Fitting a Helical Minibinder to an N-Acetyltransferase

How can a small protein grip a surface where oily side chains lie right beside charged ones? This site on an N-acetyltransferase from a Geodermatophilaceae bacterium mixes valines and prolines with a histidine, acids and arginines. Covering nonpolar groups is generally favorable, but covering a polar group is costly unless it finds a partner.

Target sequence: MSVRIDVTDNSAAQRYEAHADGREAGYIDYRVRDGRITLVHTEVHDDFEGKGVGSTLVKGALAQAAEAGLELLPVCPFVASYVKRHPEYVDFVPASERARFGLPETPGPT

Starting binder, 63 residues: SEEAERVYREGFRYYKAAKGDEKAERLYIRLNELIIRGSEKSIRAARILLRRLRRRARRVAAQ

Backbone model:
């Protein structure tokens, strides 16, 4: 029996939420301004550690932000590390901001 | 590092205590950027910001 993890956007609370078995398992606080989404903080609740909630939550949040056409500011250290390991997301981070998040200078966006 | 992890945990505690306060949020964001850079110099700067964030969070909590 596998744990189903759903990632939903709670815009009233300004956070993406992960629910496992109907219970909140974690969240990412975000702020949207001027077409950019800042991912501020990621939490995975202790009862759900070691179950892939953090990675699933980040992946779901990035997918939803990309579908909304938002540029990414990965302020949360967990998200910044995820982006470093998954270079396809670097293109969503404004080139002028990449150094601030420890992201490598990729081949130019042009 | 253990120092960076401690700063991150304390920063999160104060950020949460500030309950969405804009100044505290800006300080927390800057704190996280310094943690991401991770150098000894950046972590020393992060400890300074942590004190400012703590003061702001305590002011907000006293309302």

All structures and changes in binding described here are predictions, not measurements. The binder faces the target with its first two helices. Each mutant is made from the working design, the best so far, and compared with it.

Q: Is the E25D+I36Y mutant predicted to strengthen or weaken binding?

A: It is predicted to weaken it. In helix 2, binder E25 forms a salt bridge with target R31, and I36 rests against target V75, P77, A80 and F101. The mutant cannot be placed reliably. Aspartate may be too short or tyrosine too bulky, but the pair does not tell us which.

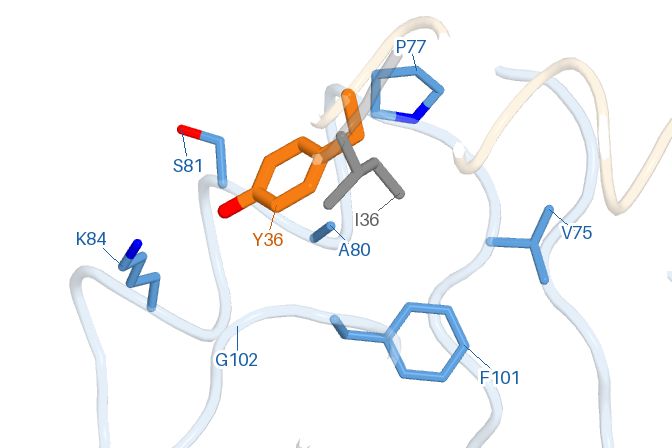
I36Y near target V75, P77, A80 and F101, with the old side chain gray, the new one orange and target residues blue. Dashes in these pictures mark polar contacts in a single prediction; the discussion ignores those that don't recur across predictions.

Q: How does F12W+I35P stack up against the working design on predicted binding?

A: It falls behind. Binder F12, in helix 1, leans on target H41, while I35, in helix 2, only grazes target P77. No dependable complex emerges. Proline can disrupt a helix and tryptophan needs extra room, so either could be responsible.

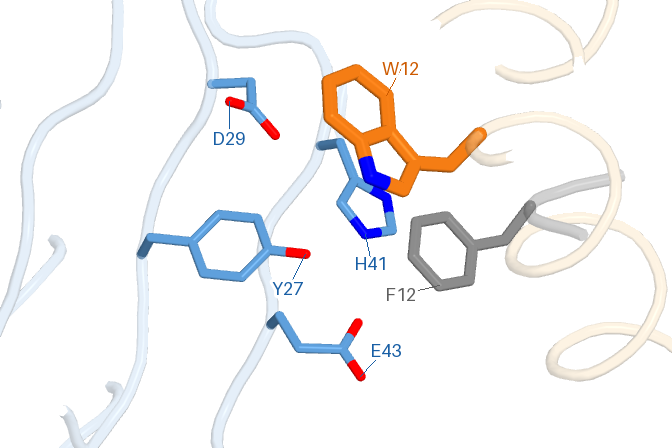
F12W near target Y27, D29, H41 and E43.

Q: Following Y8H, how does the binder compare in modelled binding?

A: It binds comparably, and the mutation is not kept. Binder Y8, in helix 1, hydrogen-bonds to target H41 and lies against target P77. Histidine retains only the proline contact, and binder Y15 also loses its hydrogen bond to target D29. A smaller ring apparently suffices here.

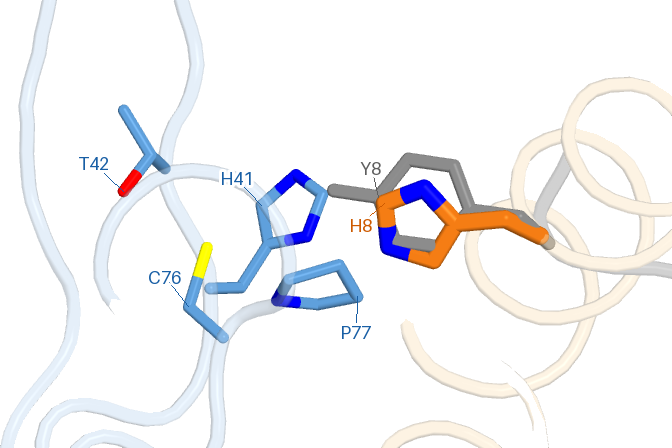
Y8H near target H41 and P77.

Q: Does E33I help or harm predicted binding?

A: It helps, and the mutant becomes the working design. Binder E33, in helix 2, forms a salt bridge with target R100, whereas isoleucine just brushes target R100 and F101. Binder Y8 also loses its bond to target H41. These contacts do not explain the gain, though an exposed salt bridge may be worth little when water competes for both charges.

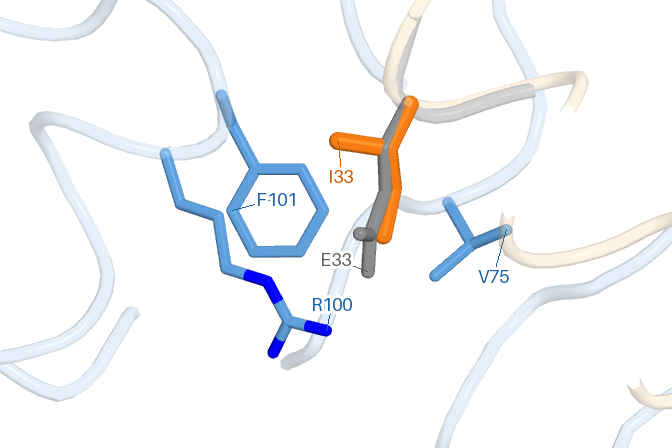
E33I near target V75, R100 and F101.

Q: Is Y15A expected to strengthen or weaken binding?

A: It is expected to weaken it. From helix 1, binder Y15 hydrogen-bonds to target D29 and covers target V40 and H41. Alanine makes no lasting contact, and binder Y28 stops nestling against that histidine. Tyrosine seems to serve both the polar and the nonpolar parts of this patch.

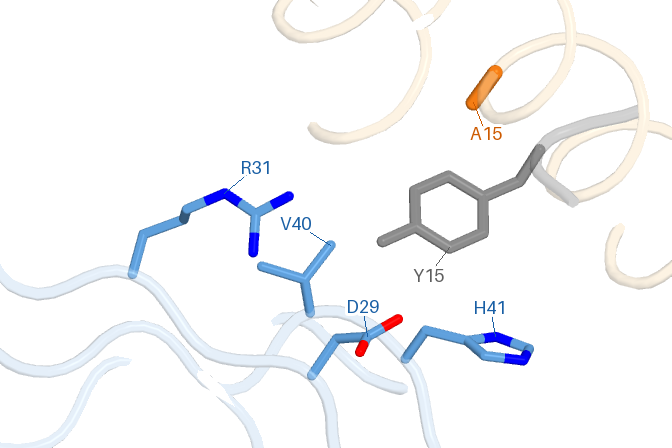
Y15A near target D29, V40 and H41.

Q: Where does N32M stand against the working design on computed binding?

A: Far behind it. Binder N32, in helix 2, hydrogen-bonds to the backbone of target V40 while fitting against target V75 and P77. With methionine, the binder has no trustworthy placement. The surroundings look oily, but a backbone group there probably still needs a polar partner.

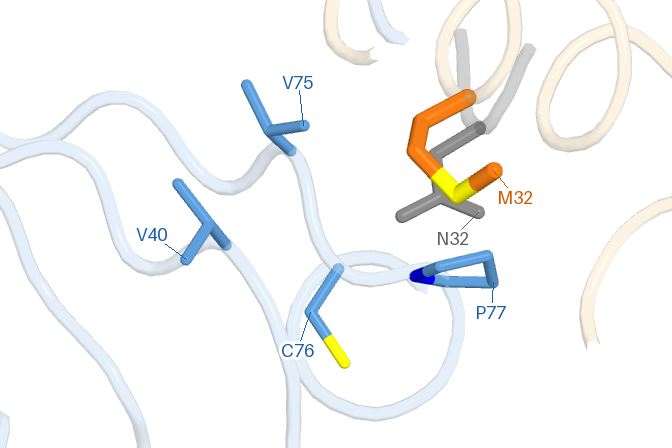
N32M near target V40, V75 and P77.

Q: After N32E+I33K, how does predicted binding compare?

A: It is much worse, and the binder's position becomes uncertain. Glutamate puts a longer, charged group where binder N32 meets the target backbone. Lysine replaces the light touch of I33 with a positive charge near target R100. Either change could be costly.

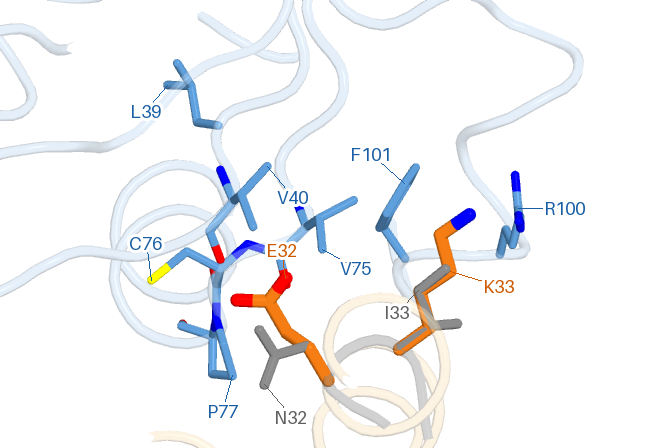
N32E+I33K laid onto the earlier design's pose, near target V40, V75, P77 and R100.

Q: Put plainly, does I29K help or harm modelled binding?

A: It harms it. Binder I29, in helix 2, sits against target V40 and V75, and lysine touches the same two. The likely difference is chemical, since a flexible, charged chain suits two valines less well than a branched hydrocarbon does.

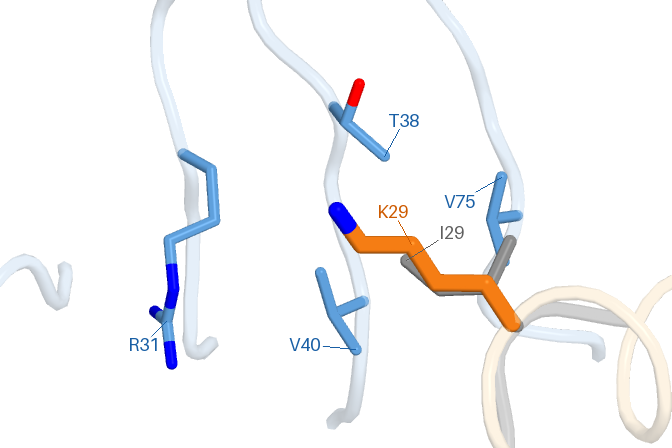
I29K near target R31, V40 and V75.

Q: Is Y15T+N32I predicted to tighten or loosen binding?

A: It is predicted to loosen it greatly, leaving no reliable complex. Threonine is probably too short to replace the bond from binder Y15 to target D29. Isoleucine cannot supply the side-chain bond from N32 to the target V40 backbone. Their separate costs are unknown.

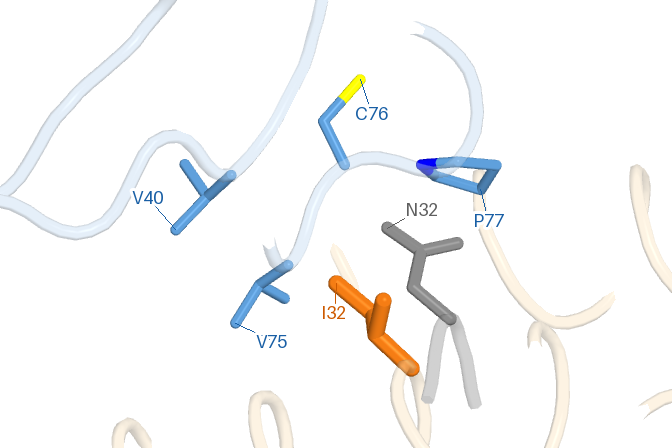
N32I near target V40, V75 and P77.

Q: How does Y15W stack up on predicted binding?

A: It trails the working design. Tryptophan touches target D29, R31 and V40, but lacks tyrosine's bond to D29 and its contact with target H41. Binder Y28 loses its hold on that histidine and binder F12 leaves target E43, although binder Y8 regains its bond to the histidine. The larger ring seems to unsettle its neighbors.

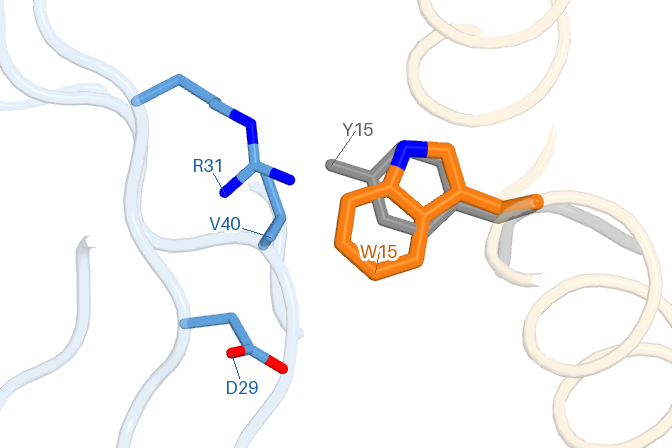
Y15W near target D29, R31 and V40, with the old binder laid onto the new pose.

Q: Following I36E, how does the binder compare in computed binding?

A: It binds far worse, with no credible placement. Binder I36 covers target V75, P77, A80 and F101, all nonpolar. Glutamate would probably have to shed water there without finding a close partner for its charge.

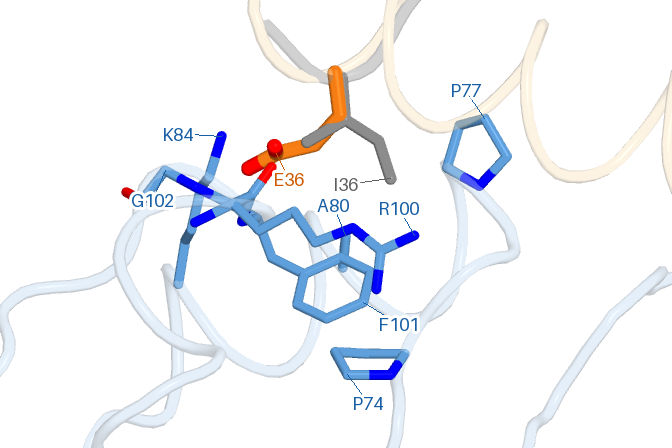
I36E laid onto the earlier design's pose, near target P77, A80, R100 and F101.

Q: Does E25D on its own help or harm predicted binding?

A: It harms it severely. Binder E25 both lies along target R31 and pairs with its charge, while the mutant yields no dependable complex. Aspartate has the same charge but one less methylene, which suggests that reach matters.

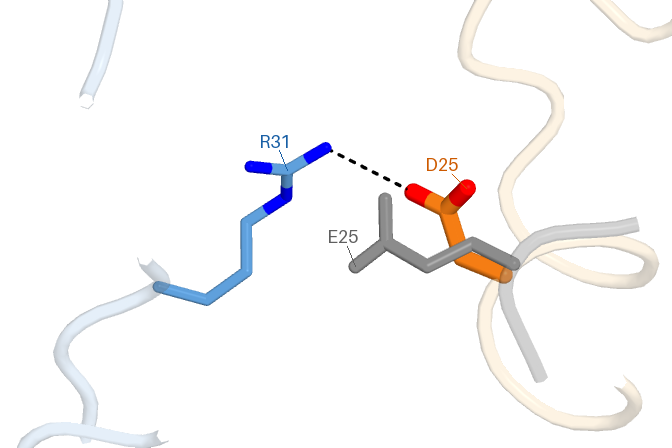
E25D near target R31.

Q: Is Y28W expected to strengthen or weaken binding?

A: It is expected to weaken it. Binder Y28, in helix 2, rests on target V40 and H41 and hydrogen-bonds to the histidine. Tryptophan instead bonds to the backbone of that valine, while binder N32 loses its own bond there. Binder F12 also leaves target E43, and binder Y8 regains its bond to target H41. The new bonds apparently cannot repay what is displaced.

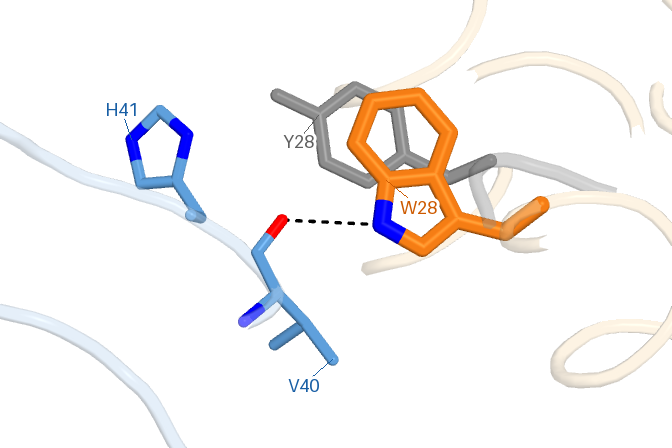
Y28W near target V40 and H41.

Q: Where does E25G stand on modelled binding?

A: Far behind the working design, and without a reliable position on the target. Glycine removes the whole side chain that pairs with target R31, and may also loosen helix 2. As with aspartate, failing to reach the arginine is a plausible cause.

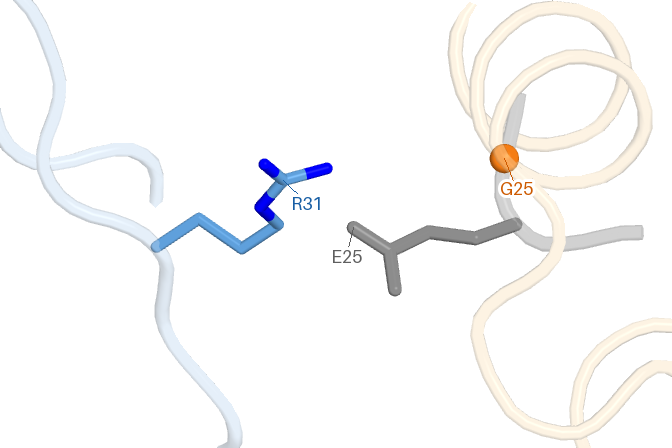
E25G near target R31.

Q: After R52L, how does predicted binding compare?

A: It is better, so R52L joins E33I in the working design. Binder position 52 lies in helix 3, where neither arginine nor leucine stays in touch with the target. Contacts therefore offer no explanation. Leucine might steady the fold by easing repulsion in an arginine-rich helix.

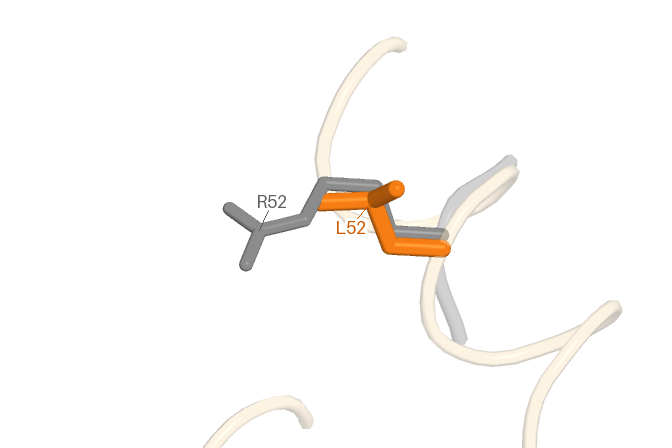
R52L, with no target residue close enough to be drawn.

Q: Does Y15L help or harm computed binding?

A: It harms it. Leucine loses tyrosine's steady contacts with target D29, V40 and H41. Binder F12 and K16 part from target E43, and binder Y28 no longer rests on the histidine. Binder Y8 gains contacts with target H41 and the T42 backbone, but not enough to compensate. Being nonpolar seems insufficient without tyrosine's shape and hydroxyl.

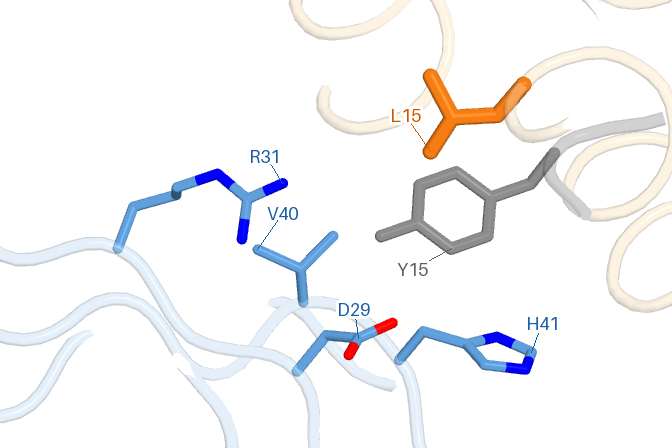
Y15L near target D29, V40 and H41.

Q: Is F12S+R37Q predicted to strengthen or weaken binding?

A: It is predicted to strengthen it greatly, and both mutations are kept. Binder F12 lies against target H41 and E43, whereas serine scarcely meets the histidine. In helix 2, binder R37 bonds to the backbone of target A99, whereas glutamine only skims target R100. Fewer contacts do not explain the gain. Less crowding or less repulsion from that arginine might, but neither mutation can be credited alone.

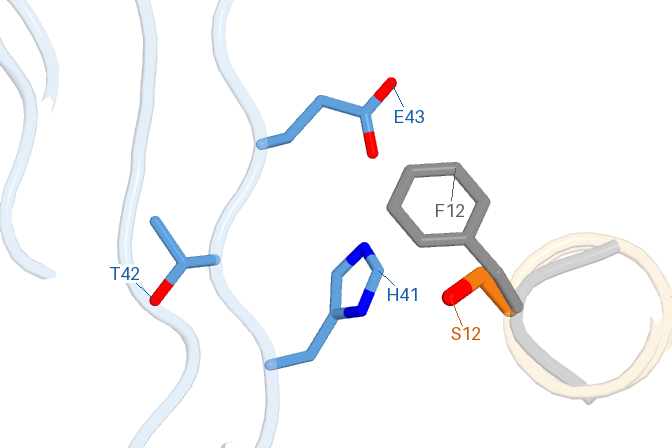
F12S near target H41, T42 and E43.

The best design overall is F12S+E33I+R37Q+R52L. It is predicted to bind far better than the start, and its interface is modelled with confidence.

Final sequence: SEEAERVYREGSRYYKAAKGDEKAERLYIRLNILIIQGSEKSIRAARILLRLLRRRARRVAAQ

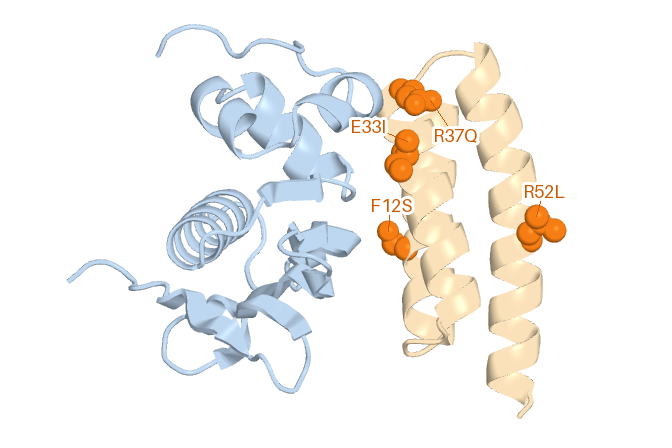
The final complex, with the target pale blue, the binder pale orange and side chains that differ from the start as orange spheres.

What does this target want? The predictions favor a binder with glutamate at 25 to reach target R31, and a compact, uncharged asparagine at 32 to bond to the target V40 backbone. They favor tyrosines at 15 and 28 for target D29, V40 and H41, and isoleucines at 29 and 36 for the nonpolar surface around target V75. Around these, binder Y8 and I35 meet target P77, binder I33 meets target R100, and binder K16 pairs with target E43.

The predictions also favor leucine at binder position 52 and, as a pair, serine at 12 with glutamine at 37. They argue against charge at 29 or 36, shortening 25, replacing the asparagine at 32, and exchanging the tyrosine at 15 or 28 for a bigger ring or the one at 15 for a smaller side chain.